Q: How does a small protein grip a surface where acidic side chains lie among exposed hydrophobic ones? That is the problem at this site on endoribonuclease YbeY from Alphaproteobacteria.

The target sequence is: MSPVVDVVAESPLWSARAGLEEIARRAVDAALAEARRPYMEDAELAVILADNAKLKDLNRDWRDKDQPTNVLSFPAAEGEEIATAPLLGDLVLAFETVADEAAREGKSFDAHFAHLVVHGTLHLFGFDHMNDEDAEEMENLERAALARLGIDDPYLETEPR

The starting minibinder, 87 residues long, is: MRDRYSDDELIRLAEQLVSLPYFIELLEQVIRGDERAIERLDRILRKFGDGERFYRAMARSPRGRRYAGLFRRAMRVVREYEAARRQ

The predicted pose of the binder on its target:
């Protein structure tokens, strides 16, 4: 049982990257396997490959809360209603932010992309990082999901210079 | 077979869907004839089972009713697309 993941290349900035659709599908599946929350068979989830300008507009026009600019999550349902909803929601990623963060953190683009898709998928199921306990739970789920994909722990402690 | 959703559940679902900016954009793309958008909306409509019943629920939703006409027009495009493909 898995959702229908529709990857939409809205921005041409992503055109030089191959295989992102499969990476997104695997990342969503890994996140769902770790979240262990019910959802409708074949529920729709869209991953929108956008840019900084679009996320700025979405953040201004469609969100009431301050949000990170690397990925926006728009849930289609909340709580117990997720189990019967025909859509899980939308994830929107900005190419420039993904590329800049991957370079800054010494990660491959694909690994960072997968991490952000996992992160956004967990948000669709109501996980958050509003306090230390919730943040730790969410980070542990992210680590476990990325391990399924063969991706190193994104939260490894780095000694300061 | 049996209706999956009560009327109240459909109204709440409609309220949430019109709060998704890419759902509204999807409807507009369908009306413009974008084939990928039409296919996606078709999959979504099949999950509701009864598009007319969902349209009526959208018309009763506080945030949804302003988009009910757009949704009904998009549904009509999907039906026309499916009919044309069978020829």
């Amino acid at each position: 049982m898995s959702p229908v993941v529709d990857v939409v290349a809205e921005s041409p900035l992503w055109s030089a990257r191959a295989g992102l659709e499969e990476i997104a599908r695997r990342a969503v599946d890994a996140a769902l396997a770790e979240a262990r929350r019910p959802y409708m068979e074949d529920a729709e989830l869209a991953v929108i490959l956008a840019d900084n300008a679009k996320l700025k507009d979405l953040n201004r026009d469609w969100r009431d809360k301050d949000q990170p600019t690397n990925v926006l999550s728009f849930p289609a349902a909340e709580g117990e209603e997720i189990a019967t909803a025909p859509l899980l929601g939308d994830l929107v990623l900005a190419f420039e932010t993904v590329a800049d963060e991957a370079a800054r953190e010494g990660k491959s683009f694909d690994a960072h992309f997968a991490h952000l898709v996992v992160h956004g998928t967990l948000h669709l199921f109501g996980f958050d990082h509003m306090n230390d306990e919730d943040a730790e739970e969410m980070e542990n789920l992210e680590r476990a999901a990325l391990a399924r994909l063969g991706i190193d722990d994104p939260y490894l402690e780095t000694e300061p210079r | 077979m049996r209706d999956r959703y009560s009327d109240d559940e459909l109204i709440r679902l409609a309220e949430q869907l019109v709060s998704l900016p890419y759902f509204i954009e999807l409807l507009e793309q369908v009306i413009r004839g974008d084939e990928r958008a039409i296919e996606r909306l078709d999959r979504i409509l099949r999950k509701f089972g009864d598009g007319e019943r969902f349209y009526r629920a959208m018309a009763r939703s506080p945030r949804g009713r302003r988009y009910a006409g757009l949704f009904r027009r998009a549904m009509r495009v999907v039906r026309e697309y499916e009919a044309a493909r069978r020829q």

A: It has to cover nonpolar surface without leaving charges cut off from both water and partners. All structures and outcomes here are computed predictions, not laboratory measurements. Each mutant is made from, and compared with, the best binder so far, called the working design.

Q: What happens with Ile44Phe/Lys47Trp, in the binder's third helix?

A: Ile44 rests on target Glu44 and Leu87. Lys47 lies against target Met40, Asp42 and Pro86, hydrogen-bonds to the Asp42 backbone and forms a salt bridge with Glu44. The mutant ranks worse. Phe44 keeps Leu87 and Trp47 touches target Met40, Ala43 and Pro86, but the rings probably cannot repay the loss of lysine's polar bonds.

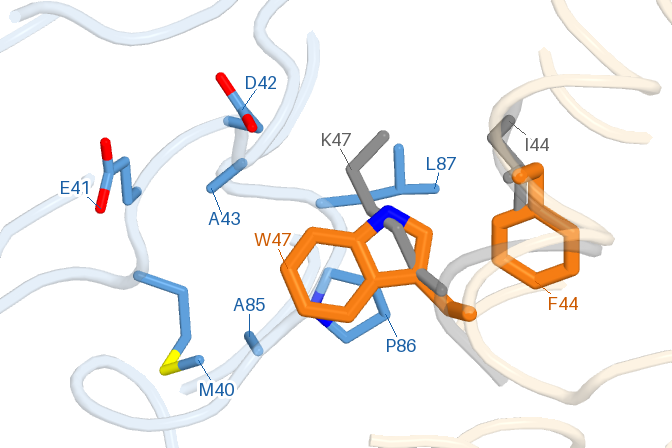
Lys47Trp and Ile44Phe, with old side chains gray, new ones orange, and target residues including Met40, Pro86 and Leu87 blue. Dashes in these pictures mark polar contacts in a single prediction; the text goes by what most predictions agree on, which may be fewer bonds.

Q: And Tyr22Ala, in the second helix?

A: Tyr22 hydrogen-bonds to target Glu10 and touches it, Ile48 and Val92. The ranking is essentially unchanged, and tyrosine stays. Alanine still reaches Ile48, and its backbone bonds to target Asp90. Either the ring contributes little or new contacts nearby compensate.

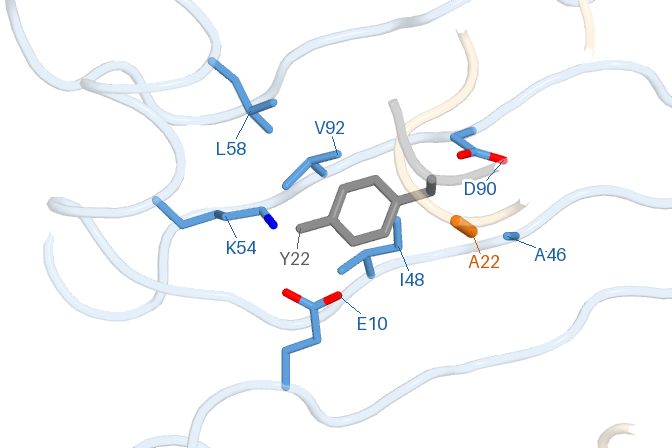
Tyr22Ala beside target Glu10, Ile48, Asp90 and Val92.

Q: What about Arg4Gln/Arg43Glu?

A: Arg4, in the opening loop, leans on target Met40, while Arg43, in the third helix, pairs with target Glu44. This mutant scores far below the working design. Gln4 has no lasting contact, and binder Arg36 loses its bridge to target Asp6. Glu43 puts negative charge beside Glu44, a likely source of repulsion, though the swaps are not separated.

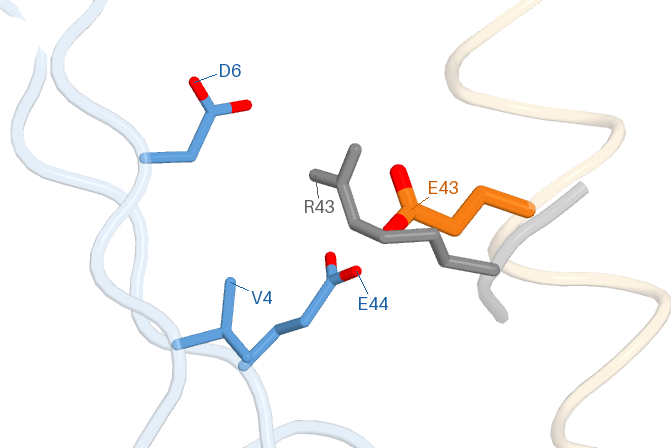
Arg43Glu with target Val4, Asp6 and Glu44.

Q: How does Tyr22Gln/Arg36Trp fare?

A: Tyr22 meets target Glu10, Ile48 and Val92; Arg36, in the third helix, bridges to target Asp6 and bonds to the Val7 backbone. The pair is expected to hurt. Gln22 touches target Asp90, and Trp36 lies on Asp6 and Val8. Lost polar bonds at either position could be responsible.

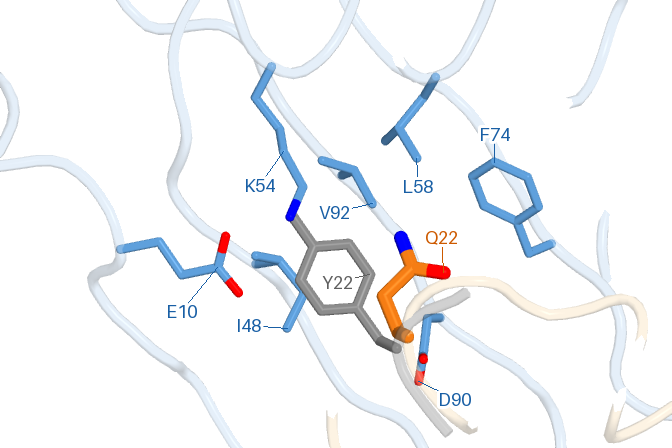
Tyr22Gln near target Glu10, Ile48 and Asp90.

Q: What of Gln16Glu/Leu20Ile?

A: Gln16, in the first helix, only grazes target Ala76 and Ala77. Leu20, in the following loop, sits on target Phe74 and Ala76. The modelled interface deteriorates sharply. Ile20 keeps those partners and adds target Asp90, while Glu16 touches Ala76 and approaches target Glu78. Charge repulsion and altered branching may both contribute.

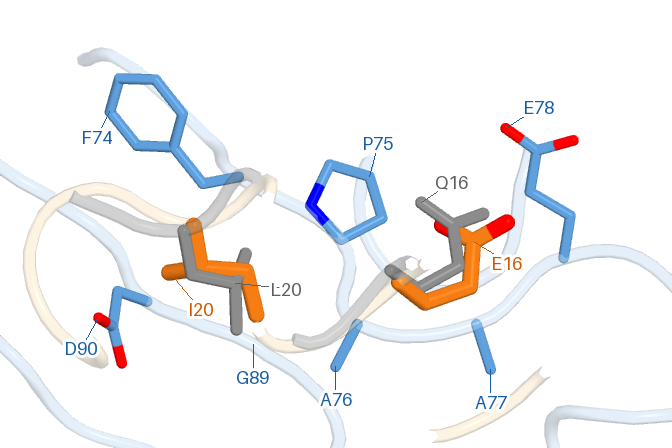
Leu20Ile and Gln16Glu with target Phe74, Ala76, Glu78 and Asp90.

Q: And Tyr22His/Arg43Met?

A: These replace the ring on target Glu10, Ile48 and Val92 and the arginine paired with target Glu44. The mutant ranks far worse. No reliable placement of the binder emerges, so there are no new contacts to explain why.

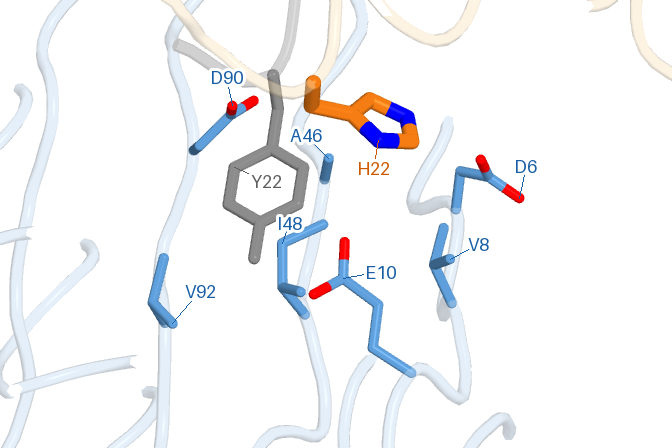
Tyr22His with target Val8, Glu10 and Ile48.

Q: What does Tyr22Lys do alone?

A: It replaces the same ring, with its hydrogen bond to target Glu10, and is predicted to destabilize the complex greatly. The binding geometry is again too uncertain to read. Since alanine is tolerated, the trouble may be a charge beside nonpolar target residues more than the missing ring.

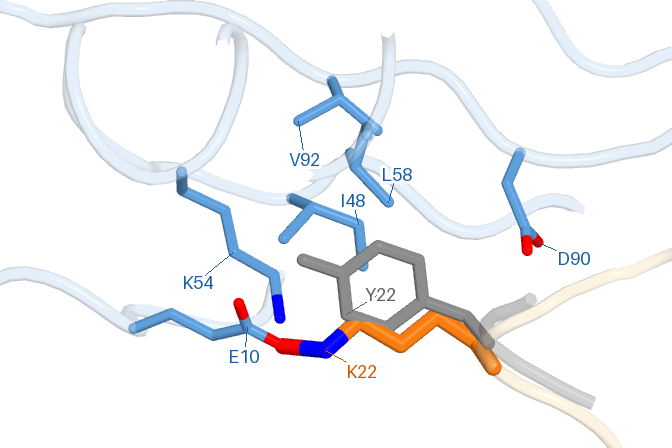
Tyr22Lys with target Glu10, Ile48, Lys54 and Leu58.

Q: What about Ala84Ser, in the fifth helix?

A: Ala84 has no persistent contact with the target. The mutant scores about level with the working design and is not kept. Serine finds no partner either, as suits a position away from the interface.

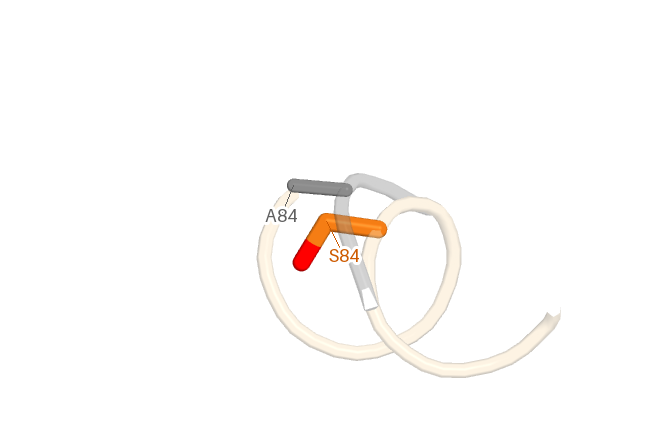
Ala84Ser, with the old binder laid onto the new pose and no target residue near enough to draw.

Q: How about Asp3Lys/Gln16Arg?

A: Asp3, in the opening loop, has no regular partner, and Gln16 just brushes target Ala76 and Ala77. The modelled interface improves, and both swaps enter the working design. Lys3 touches target Thr84, while Arg16 lies along Ala76 and Ala77 and forms a salt bridge with target Glu81. Binder Leu20 and Pro21 gain target Asp90, although Arg4 leaves target Met40. Positive charge plausibly suits this acidic stretch, but neither swap can take sole credit.

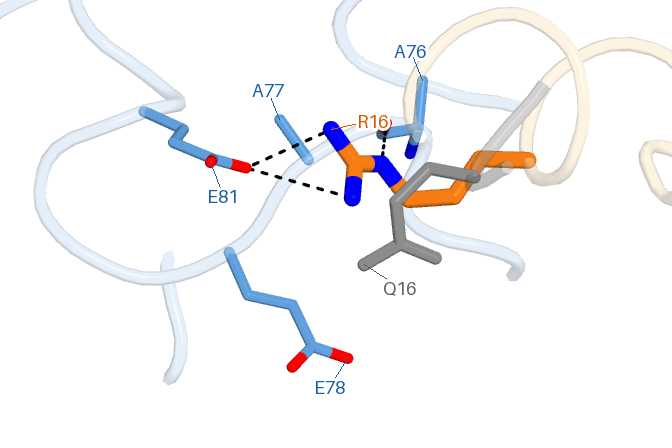
Gln16Arg with target Ala76, Ala77, Glu78 and Glu81.

Q: What happens with Arg12Ala?

A: Arg12, in the first helix, also pairs with target Glu81. The ranking hardly moves, and arginine is retained. Ala12 makes no lasting contact. Binder Arg16 still bridges to Glu81, which may make Arg12 dispensable.

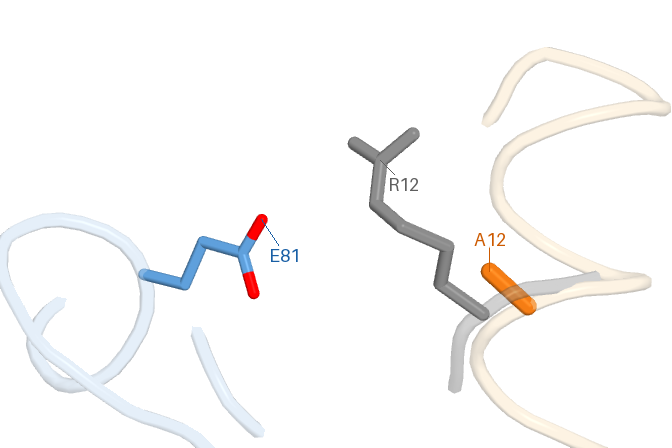
Arg12Ala beside target Glu81.

Q: And Leu20Val?

A: Leu20 now touches target Phe74, Ala76 and Asp90. The swap is expected to hurt badly. Valine keeps Ala76 and Asp90 but loses Phe74, and binder Pro21 and Tyr22 lose their Asp90 contacts. A shorter side chain, branched next to the backbone, seems to seat this loop poorly.

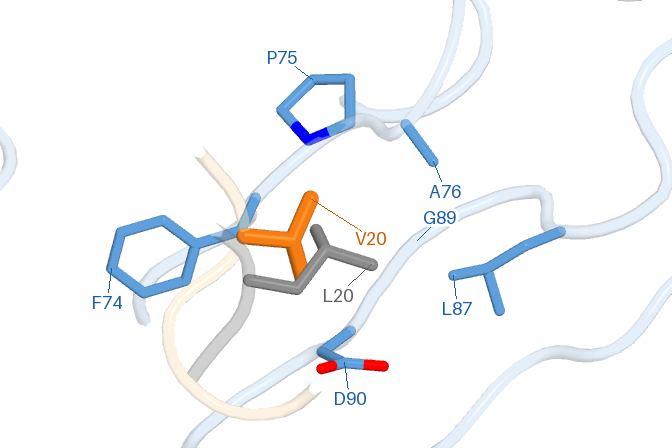
Leu20Val with target Phe74, Ala76 and Asp90.

Q: What about Lys3Glu/Lys47Ala?

A: Lys3 touches target Thr84; Lys47 engages target Met40, Asp42, Glu44 and Pro86. The result scores far below the working design. Glu3 has no stable partner, and Ala47 retains only Pro86. Losing the salt bridge and backbone bond at position 47 probably matters, as may making the binder more negative against an acidic surface.

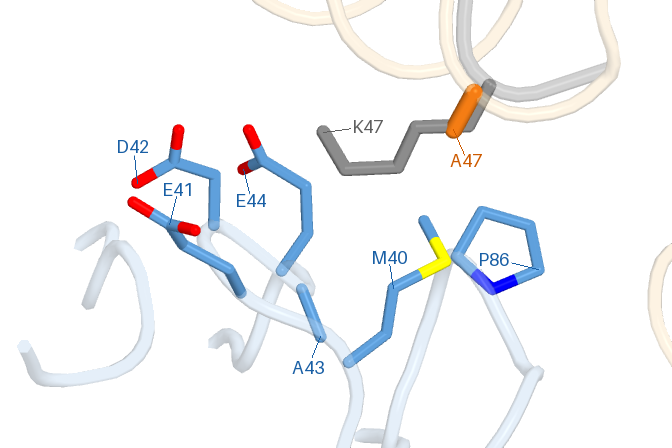
Lys47Ala with target Met40, Asp42, Glu44 and Pro86.

Q: How does Leu13Arg do?

A: Leu13, in the first helix, rests against target Pro86. The modelled interface deteriorates severely. Arginine hydrogen-bonds to target Thr84 and the Glu81 backbone, but the binder shifts, and its Arg16 loses target Ala77 and the Glu81 bridge. The new bonds apparently come at the expense of a nonpolar contact that positions the helix.

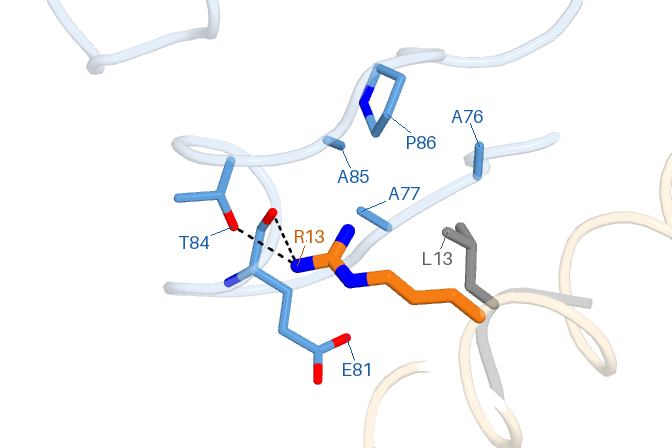
Leu13Arg with target Glu81, Thr84 and Pro86.

Q: What does Leu20Ile do by itself?

A: Leucine's partners are target Phe74, Ala76 and Asp90. Its isomer ranks worse. Like valine, isoleucine keeps Ala76 and Asp90, loses Phe74 and costs binder Tyr22 its backbone bond to Asp90. With size unchanged, shape is the likely cause. The larger drop alongside Gln16Glu hints that the acid adds harm, though that mutant comes from an earlier working design.

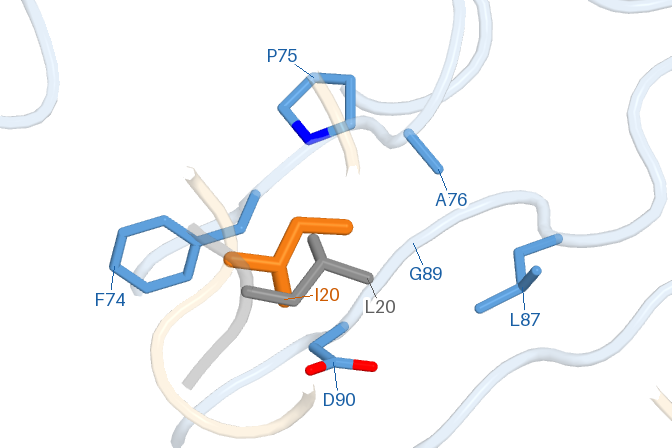
Leu20Ile with target Phe74, Ala76 and Asp90.

Q: And Leu20Phe?

A: This puts a ring where leucine meets the same target residues. It is predicted to destabilize the complex strongly. Phenylalanine keeps them all and adds target Gly89, yet binder Arg16 loses its bridge to target Glu81, and Pro21 and Tyr22 lose target Asp90. The extra bulk probably disturbs its neighbours.

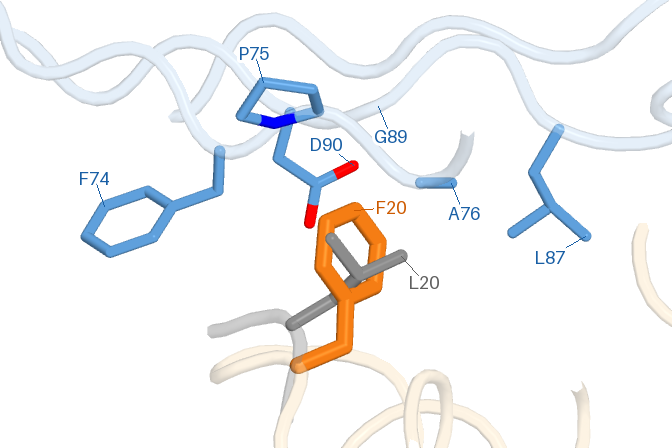
Leu20Phe with target Phe74, Ala76, Gly89 and Asp90.

Q: What about Tyr22Arg/Arg43Ile?

A: In this working design, Tyr22 lies on target Val8 and Ile48, with its backbone bonded to Asp90, and Arg43 bridges target Asp6 and Glu44. The mutant ranks far worse. Arg22 keeps the backbone bond, touches target Val8 and Ala46 and pairs with Asp6, but Ile43 finds no partner, and binder Glu25 nears target Glu10. The new salt bridge seemingly cannot offset those changes.

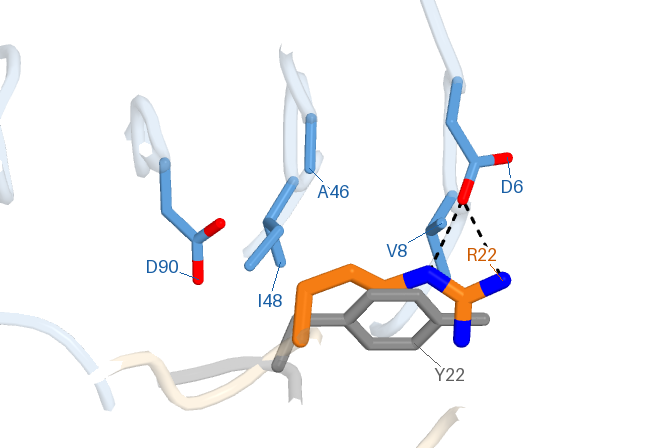
Tyr22Arg with target Asp6, Val8, Ala46 and Asp90.

Q: How does Leu13Met fare?

A: Leu13 contacts target Pro86. The mutant scores above the working design and replaces it. Methionine touches the same proline, so the contacts do not explain the gain; its flexible, unbranched chain may simply fit more comfortably.

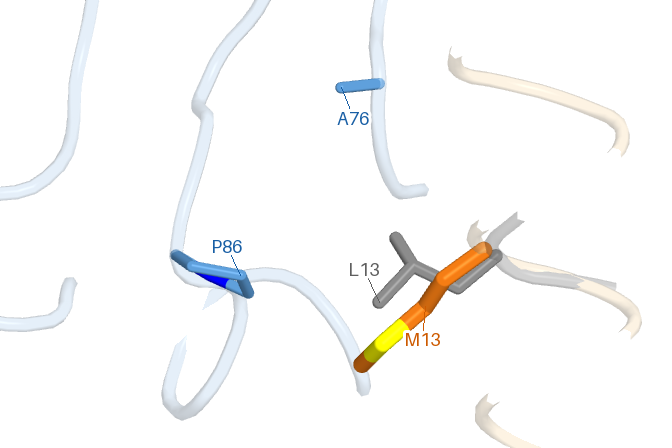
Leu13Met with target Ala76 and Pro86.

Q: And Leu17Tyr/Phe48Leu?

A: Leu17, in the first helix, touches target Leu87, and Phe48, in the third, touches target Pro86. The pair is expected to help and is carried forward. Tyr17 spans target Ala76 and Leu87, Leu48 keeps Pro86, and binder Tyr5 now reaches that proline too. Binder Ser19 and Arg40 lose target Trp62 and Ala46, respectively. Redistributing bulk may cover this target loop better, but neither swap is assessed alone.

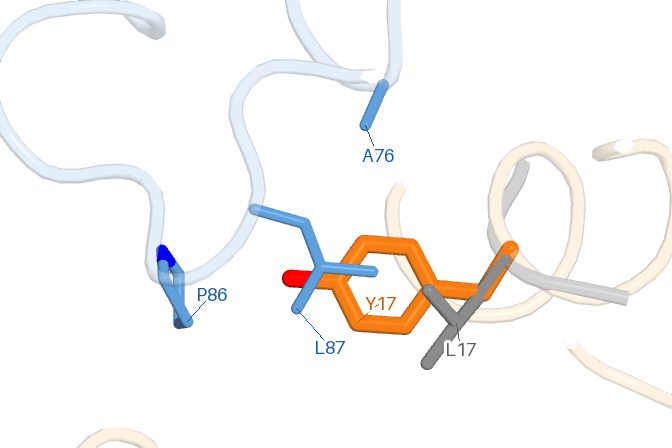
Leu17Tyr with target Ala76, Pro86 and Leu87.

Q: Which design comes out best overall?

A: The one carrying Asp3Lys/Leu13Met/Gln16Arg/Leu17Tyr/Phe48Leu. It ranks far better than the start, and its interface is predicted with confidence.

Its sequence is: MRKRYSDDELIRMAERYVSLPYFIELLEQVIRGDERAIERLDRILRKLGDGERFYRAMARSPRGRRYAGLFRRAMRVVREYEAARRQ

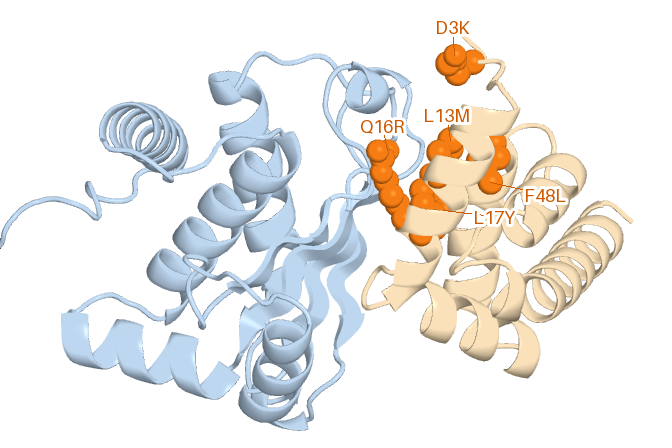
The whole final complex, with the target pale blue, the binder pale orange and side chains that differ from the start as orange spheres.

Q: So what does this target want from a binder?

A: The predictions favor well-fitted nonpolar contacts flanked by positive charges. At binder position 20, against target Phe74 and Ala76, they prefer leucine to valine, isoleucine or phenylalanine. Around target Pro86 and Leu87, they favor binder Met13 and the Tyr17 and Leu48 combination, with Ile44 alongside. Binder position 22 accepts tyrosine or alanine, whereas lysine there ranks far worse.

For the acids, the favored arrangement has binder Arg40 and Arg43 at target Asp6, Arg43 and Lys47 at target Glu44, and Arg16 at target Glu81, with Lys3 beside target Thr84. That evidence comes from contacts and paired swaps, so individual contributions are uncertain, and binder Arg12 appears dispensable when Arg16 is present.

The predictions argue against placing acids beside target Glu44 or Glu78, giving up the third helix's salt bridges, or putting positive charge at binder positions 13 and 22. Even on this acidic surface, a basic side chain seems useful mainly where it reaches a partner without disturbing the nonpolar fit.